The target was 1,4-dihydroxy-2-naphthoyl-CoA hydrolase from Bacteroidota.

Target sequence: MKTISATKHIEVCFSDVDSLQIVWHGKYVKYFEDAREYFGKKYNFGYMTFYEHKCMLPLVDLEVSYKKMVAYDEILRVEITYVPTESAKVIFTYEIFNQSDELVCTGKTVQVMTSVDKKLMLTNPDFVKDWKQKWLEAN

Starting minibinder sequence: GASAAVDRRRLERILAAFESAAEAAERLYERFRAQGFFDVTFRLRFPDPFNDELPVEFTFRSNGSRSFRSPDPASARRLERLFFNS

Predicted structure:
Amino acid sequence: MKTISATKHIEVCFSDVDSLQIVWHGKYVKYFEDAREYFGKKYNFGYMTFYEHKCMLPLVDLEVSYKKMVAYDEILRVEITYVPTESAKVIFTYEIFNQSDELVCTGKTVQVMTSVDKKLMLTNPDFVKDWKQKWLEAN
Amino acid sequence: GASAAVDRRRLERILAAFESAAEAAERLYERFRAQGFFDVTFRLRFPDPFNDELPVEFTFRSNGSRSFRSPDPASARRLERLFFNS
């Protein structure tokens, strides 16, 4: 089974730091969101792909573990990994590294699939099954 | 359960990190609440300000409940007093 992952580099901007000159910790949640958007474009598995198939992806769980503080002017490497599941969910894990290759933050998000009228889906839609076949089981 | 002296500056940084993470969680929650259908659970983990060898976990739920958990329950209670005035 193949691992489906992507790497996104993010430059810490002056606006990302708090009055203590440390990246304010809420910003890491945005970095996860940016990584999901990048992943979605790379693999055609983003919010717009789901919306085109009349599906929405509300977030229901977010875990963030802060390991090391990050200062202004660092470049962060965000590694996002899709976690396969049989249920109609999209699960990602995240690892964020600084320029010294030190782990500064980890995370996990769980999104559920709903119809546009907000009902939980019981099974994966066909386009998701096809996507999984293409990327997890492809020859 | 060891308790370590907490540098005032380090404690201020951890409290600022908590508030920053809570603000981000609230903005994300409001985005999904505007869609009108789901609870969101946020779990944020930091080094314990009273013993940096242990984690502390803050849980924020969309129903408004908030709590700290730690392998050192006294640390969790101290954090709740600092943030919730209880």
């Amino acid at each position: 089974m193949k691992t489906i992952s992507a790497t996104k580099h993010i430059e810490v901007c002056f606006s990302d730091v708090d009055s203590l000159q440390i990246v304010w910790h809420g910003k890491y949640v945005k970095y996860f969101e940016d990584a999901r958007e990048y992943f979605g474009k790379k693999y055609n598995f983003g919010y717009m792909t789901f919306y085109e198939h009349k599906c929405m992806l509300p977030l229901v769980d977010l875990e963030v573990s802060y390991k090391k503080m990050v200062a202004y002017d660092e470049i962060l490497r965000v590694e996002i990994t899709y976690v396969p599941t049989e249920s109609a969910k999209v699960i990602f894990t995240y690892e964020i590294f600084n320029q010294s290759d030190e782990l500064v933050c980890t995370g996990k998000t769980v999104q559920v699939m709903t119809s546009v009228d907000k009902k939980l889906m019981l099974t994966n839609p066909d386009f998701v099954k096809d996507w999984k076949q293409k990327w997890l089981e492809a020859n | 359960g060891a308790s370590a002296a907490v540098d005032r500056r380090r404690l201020e940084r951890i409290l600022a990190a908590f508030e920053s993470a809570a603000e981000a969680a609230e903005r994300l929650y409001e985005r999904f609440r505007a869609q009108g259908f789901f609870d969101v659970t946020f779990r944020l983990r930091f080094p314990d300000p009273f013993n940096d060898e242990l984690p502390v976990e803050f849980t924020f739920r969309s129903n408004g409940s908030r709590s700290f958990r730690s392998p050192d329950p006294a640390s969790a209670r101290r954090l709740e007093r600092l943030f919730f005035n209880s």

All structures and binding effects described here were predicted computationally rather than measured.

## Variant 1: A17P, E23D, R45V

In the binder's first helix, Ala17 rested against target His25 and Glu23 grazed target Trp24; in its first strand, Arg45 formed a salt bridge with target Glu63. With A17P, E23D and R45V, predicted affinity was similar to that of the starting design, which remained the reference. Binder Pro17 still met target His25, while Val45 lost the salt bridge but kept backbone hydrogen bonds to target Val64 and Tyr66. This strand pairing may have mattered more than the charge.

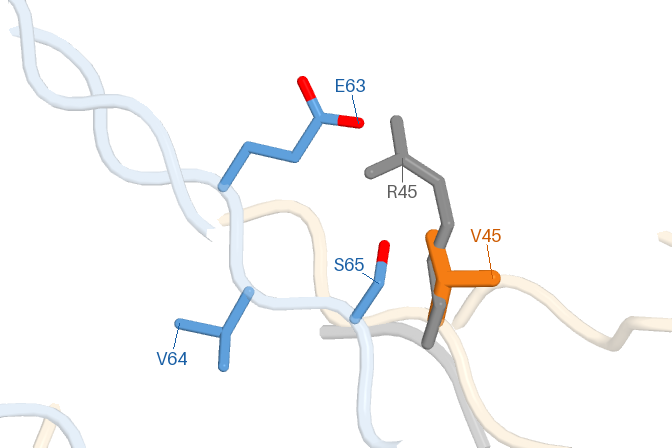
The R45V edit, with the old side chain in gray, the new one in orange, and target Glu63, Val64 and Ser65 in blue. Dashes in these pictures mark polar contacts in a single prediction; a bond that most other predictions lack is treated as absent in the text.

## Variant 2: E12A, A21R, R31A

Along the binder helix, Glu12 had no stable partner, Ala21 lightly touched target His25, Gly26 and Tyr66, and Arg31 formed a salt bridge with target Glu33. According to the prediction, E12A, A21R and R31A made the binder worse at holding the target. No reliable pose emerged, so crowding by the new arginine and loss of the salt bridge remained only possible explanations.

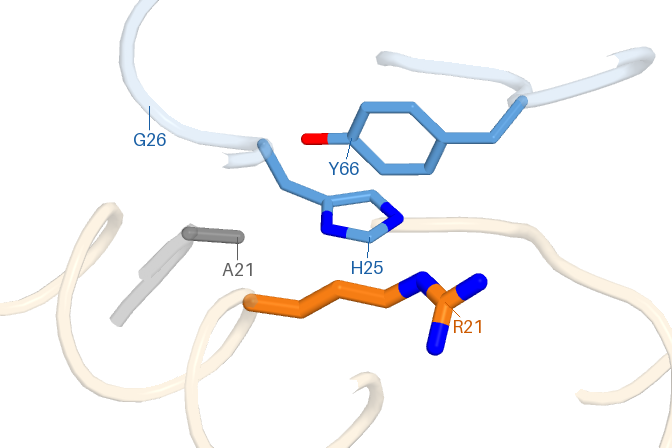
The A21R edit beside target His25, Gly26 and Tyr66.

## Variant 3: L28F, F42A, L44F

Leu28 of the binder helix contacted target Val29, while on the binder strand Phe42 lay against target Leu62, and Leu44 against target Val64 and Tyr66. The L28F, F42A and L44F variant gained predicted affinity and became the reference. Binder Phe28 now met target Leu59 and Leu62, Ala42 still reached target Leu62, and Phe44 spanned target Leu62, Val64 and Tyr66. Relocating the aromatic bulk plausibly covered this hydrophobic surface better, although no single edit could be credited.

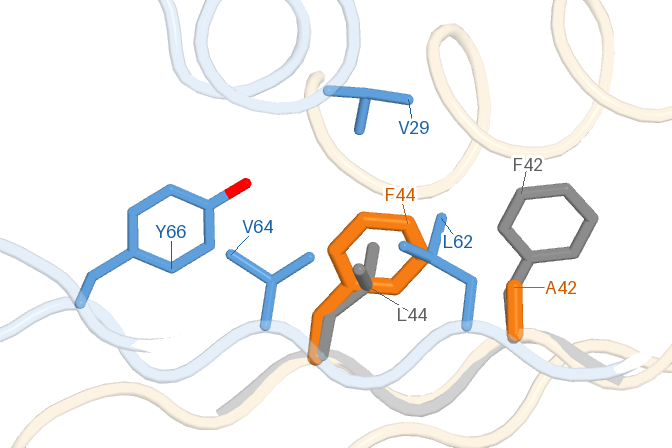
The L44F and F42A edits with target Val29, Leu62, Val64 and Tyr66.

## Variant 4: S20Y, A42W

Binder Ser20, in the helix, sat against target His25, and binder Ala42 against target Leu62. Variant S20Y with A42W had lower computed affinity than the reference. The binder shifted, placing its Tyr20 against target Trp24 and Gly26 while its Trp42 stayed on target Leu62. The movement suggested that one or both large rings fitted the earlier pose poorly.

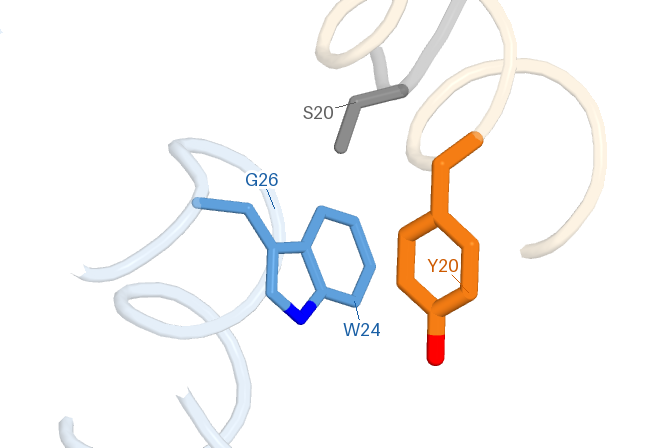
The S20Y edit near target Trp24 and Gly26, with the old binder superimposed on the new pose.

## Variant 5: R13W, F37Y, P47A

The binder's helical Arg13 contacted target Met69, its loop residue Phe37 contacted target Lys118, and its strand residue Pro47 brushed target Tyr66 and Lys67. R13W, F37Y and P47A were predicted to weaken its hold on the target. Binder Trp13 spread across target Ile22, His25, Tyr66, Lys68 and Met69, but binder Tyr37 and Ala47 made no lasting contact, and binder Phe46 left target His25. These losses may have outweighed the tryptophan's added packing.

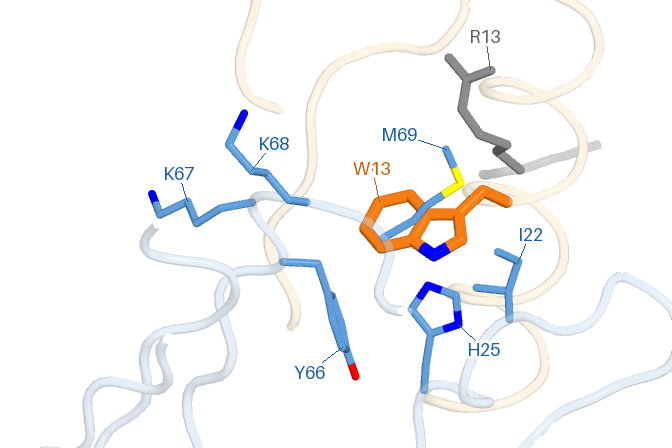
The R13W edit with target Ile22, His25, Tyr66, Lys67, Lys68 and Met69, the old binder superimposed on the new pose.

## Variant 6: A16R, F32S

In the binder helix, Ala16 had no consistent contact, whereas Phe32 leaned on target Pro58 and Leu59. The A16R and F32S variant gained modelled affinity, and both edits were carried forward. Binder Arg16 only skimmed target Ser19 and Trp24, while binder Ser32 hydrogen-bonded to the backbone of target Leu59. Nearby, binder Phe28 and Phe37 reached target Val60 as binder Phe38 lost contacts. The small hydroxyl side chain may have satisfied a backbone group while leaving its neighbours room to repack.

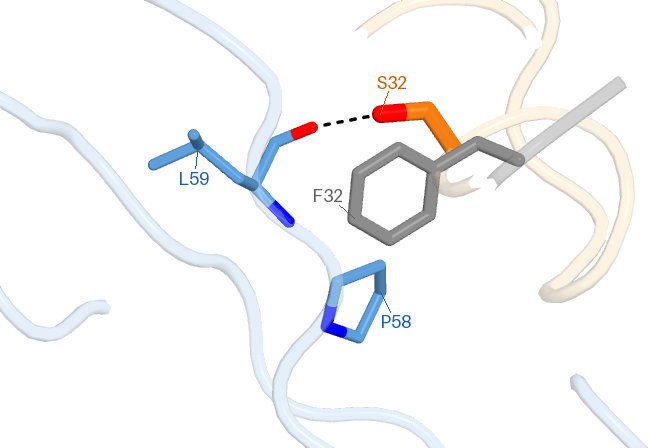
The F32S edit beside target Pro58 and Leu59.

## Variant 7: F28V, Q35L

Binder Phe28 lay along the target from Leu59 to Leu62, and binder Gln35, at the helix end, touched target Met56 and Pro58. With F28V and Q35L, predicted affinity was higher, and this variant became the reference. Binder Val28 retained only target Leu59, and binder Leu35 rested on target Pro58. The narrower contacts did not explain the gain, though leucine may have suited this nonpolar patch better than an amide.

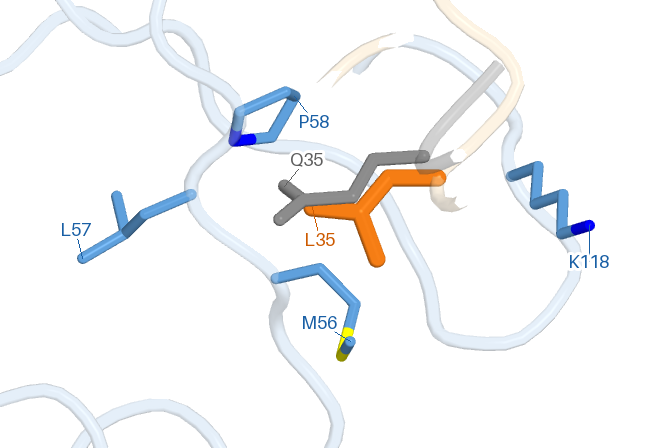
The Q35L edit with target Met56, Leu57, Pro58 and Lys118.

## Variant 8: S20E, A24Q

Binder Ser20 hydrogen-bonded to the backbone of target His25 and Gly26, and binder Ala24, a helical turn away, faced target Gly26 and Val29. According to the prediction, S20E and A24Q left the binder about as good at holding the target, and the reference stood. Binder Glu20 lost the bond to target Gly26 but contacted target Trp24 and bonded to both backbone and side chain of target His25, perhaps an even exchange. Binder Gln24 kept alanine's partners.

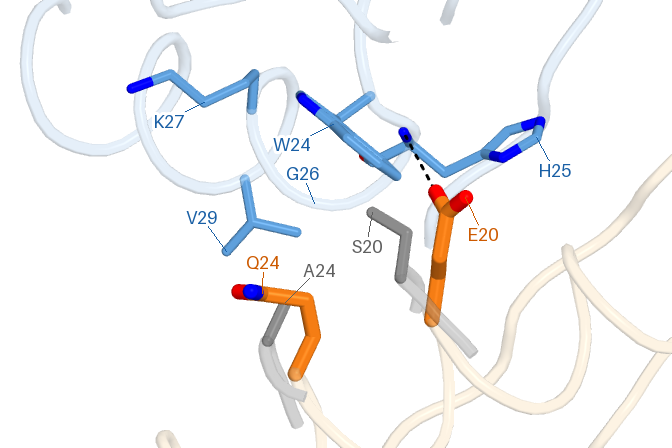
The S20E and A24Q edits with target Trp24, His25, Gly26, Lys27 and Val29.

## Variant 9: R45N, P47L

Binder Arg45 paired with the target strand and formed a salt bridge to its Glu63, while binder Pro47 grazed target Tyr66. The R45N and P47L variant lost a great deal of predicted affinity. Binder Asn45 preserved the pairing without the salt bridge, and binder Leu47 made only marginal contact. Since variant 1 had tolerated losing that bridge, likelier causes were asparagine's weak preference for strands or the loss of proline's rigidity.

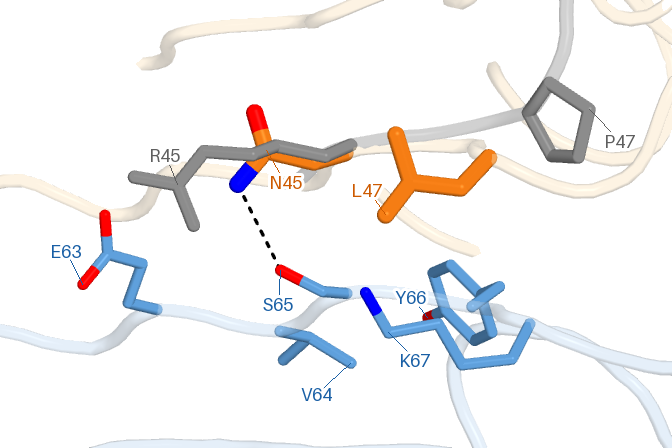
The R45N and P47L edits along target Glu63, Val64, Ser65, Tyr66 and Lys67.

## Variant 10: A34G, A42L

The backbone of binder Ala34, late in the helix, hydrogen-bonded to target Lys118, and binder Ala42 touched target Leu62. Variant A34G with A42L had far lower computed affinity than the reference. Binder Gly34 lost the hydrogen bond, Leu42 found no new partner, and Phe37 disengaged from target Pro58, Val60 and Val112. Glycine may have loosened the helix end, or leucine may have crowded the interface.

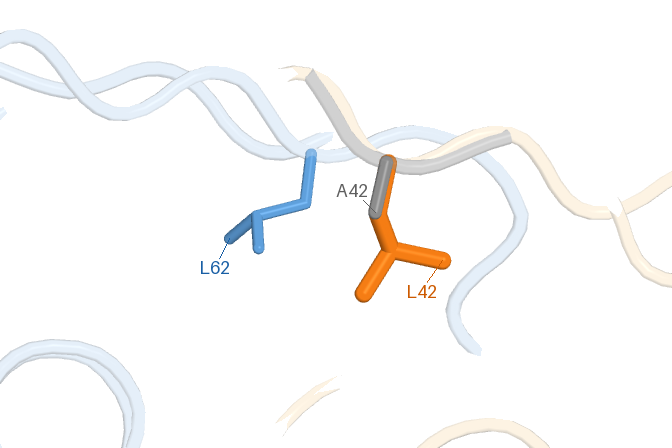
The A42L edit beside target Leu62.

## Variant 11: V40I, F44Q

Val40 in the binder loop contacted target Val60, and binder Phe44 covered target Leu62, Val64 and Tyr66. In the prediction, V40I and F44Q made the binder much worse at holding the target. Binder Ile40 kept its partner, but Gln44 lost target Leu62 while hydrogen-bonding to target Tyr66, and binder Ser20 lost its bond to target His25. The new polar contact probably could not replace the burial of an aromatic ring.

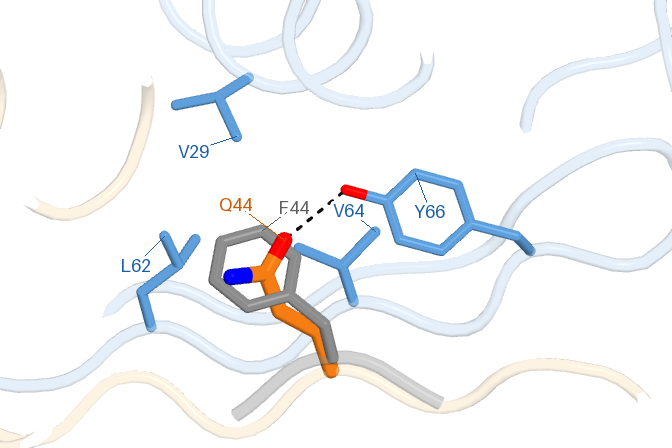
The F44Q edit with target Val29, Leu62, Val64 and Tyr66.

## Variant 12: R16K, F44V

Binder Arg16 lay at the fringe of target Asp18, Ser19 and Leu20, while binder Phe44 occupied its hydrophobic patch on the target strand. The R16K and F44V variant suffered a large loss of predicted affinity. Binder Lys16 had no stable contact, and Val44 reached only target Tyr66. Together with variant 11, this suggested that binder position 44 needed size as well as hydrophobicity.

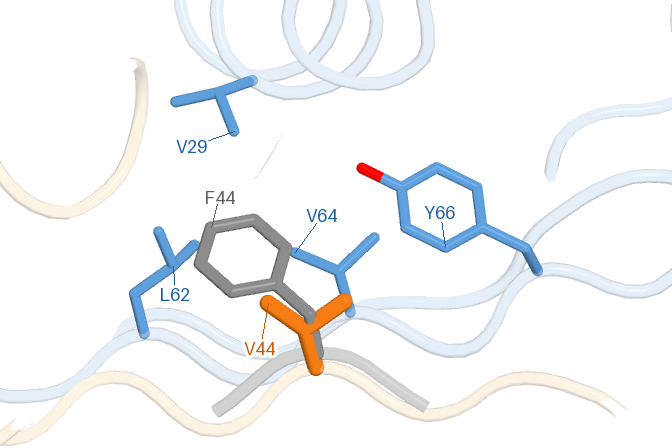
The F44V edit with target Val29, Leu62, Val64 and Tyr66.

## Variant 13: L35V, P47N

Binder Leu35 rested on target Pro58, and binder Pro47 just reached target Tyr66. With L35V and P47N, modelled affinity was lower than that of the reference. Binder Val35 touched target Met56 and Pro58, and binder Asn47 had no persistent partner. These contacts explained little; valine's poorer fit to a helix or the removal of proline may have been responsible.

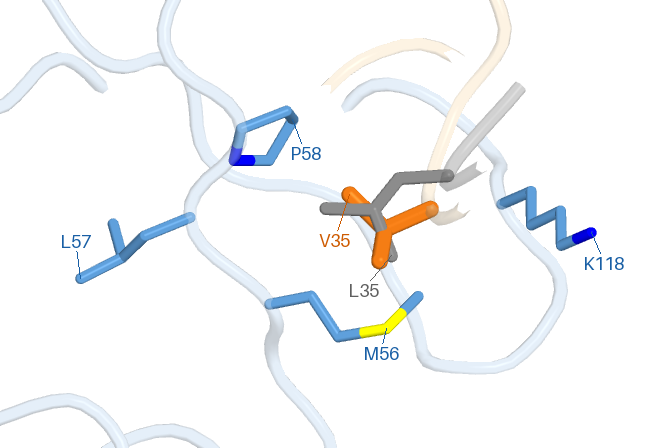
The L35V edit with target Met56, Leu57, Pro58 and Lys118.

## Variant 14: L35E, A42M

Binder Leu35 and Ala42 contacted target Pro58 and Leu62, respectively. L35E and A42M were predicted to make the binder worse at holding the target. Binder Met42 kept alanine's partner, but Glu35 left target Pro58 and merely brushed target Lys118, and binder Val28 and Ser32 both lost target Leu59. A charge probably suited the nonpolar patch poorly, and added bulk at position 42 may also have contributed.

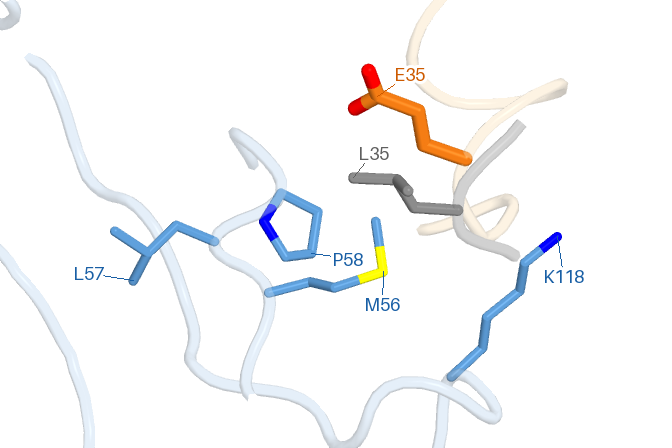
The L35E edit with target Met56, Leu57, Pro58 and Lys118.

## Variant 15: A2P, A17G

Binder Ala2, at the start of the helix, made no regular contact, and binder Ala17 lay against target His25. The A2P and A17G variant gained predicted affinity and became the reference. Binder Pro2 remained unengaged and Gly17 scarcely touched target His25, so no new contact accounted for the gain. Glycine may have eased the helix's fit beside the histidine, although proline had been tolerated there in variant 1; alternatively, binder Pro2 may have stabilised the helix start.

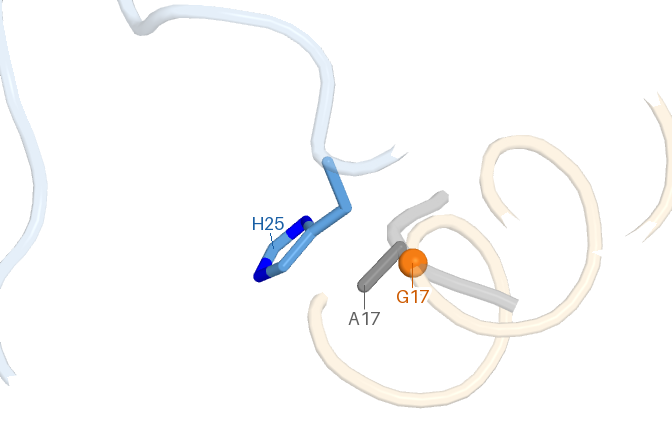
The A17G edit beside target His25.

## Variant 16: R8A, S20Q

In the binder helix, Arg8 had no lasting target partner, while Ser20 bonded to the backbone of target His25 and Gly26. Variant R8A with S20Q had lower predicted affinity and was not retained. Binder Gln20 contacted target Trp24 and bonded to target His25, but lost target Gly26. Glutamate had made the same exchange in variant 8 without a net penalty, so the difference may have lain in charge or in the other edits present.

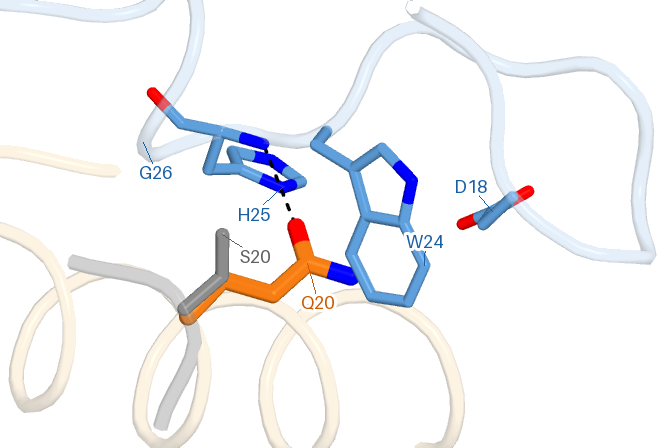
The S20Q edit with target Asp18, Trp24, His25 and Gly26.

## The final design and the target's preferences

Variant 15 was the best design overall, with far better predicted binding than the start. It carried A2P, A16R, A17G, L28V, F32S, Q35L, F42A and L44F.

Final sequence: GPSAAVDRRRLERILRGFESAAEAAERVYERSRALGFFDVTARFRFPDPFNDELPVEFTFRSNGSRSFRSPDPASARRLERLFFNS

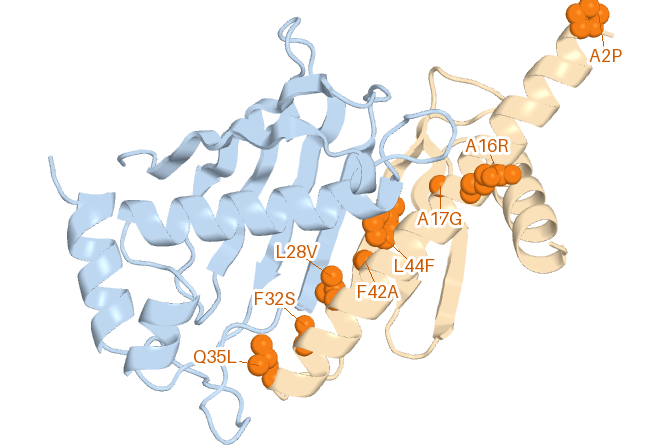
The final complex, with the target in pale blue, the binder in pale orange, and side chains that differ from the start as orange spheres.

The predictions favored a binder strand paired through the backbones of Thr41, Arg43 and Arg45 with the target strand from Val60 to Tyr66. On the binder strand they favored a large aromatic residue at position 44, over target Leu62, Val64 and Tyr66, together with a small one at 42. Binder Phe46 extended the packing to target His25, and binder Phe37 covered target Pro58, Val60, Val112 and Leu120.

Along the binder helix, the favored design had serines at 20 and 32 to hydrogen-bond to the target backbone, glycine at 17, and aliphatic side chains at 28 and 35 against target Leu59 and Pro58. It also kept the salt bridges from binder Arg31 and Arg45 to target Glu33 and Glu63, though the latter appeared dispensable.

The predictions disfavored variants that enlarged binder Ala42, put a smaller or polar residue at 44, placed valine or a negative charge at 35, or replaced Pro47. Because edits were always made in combination, these preferences remained inferences, best supported where several variants agreed.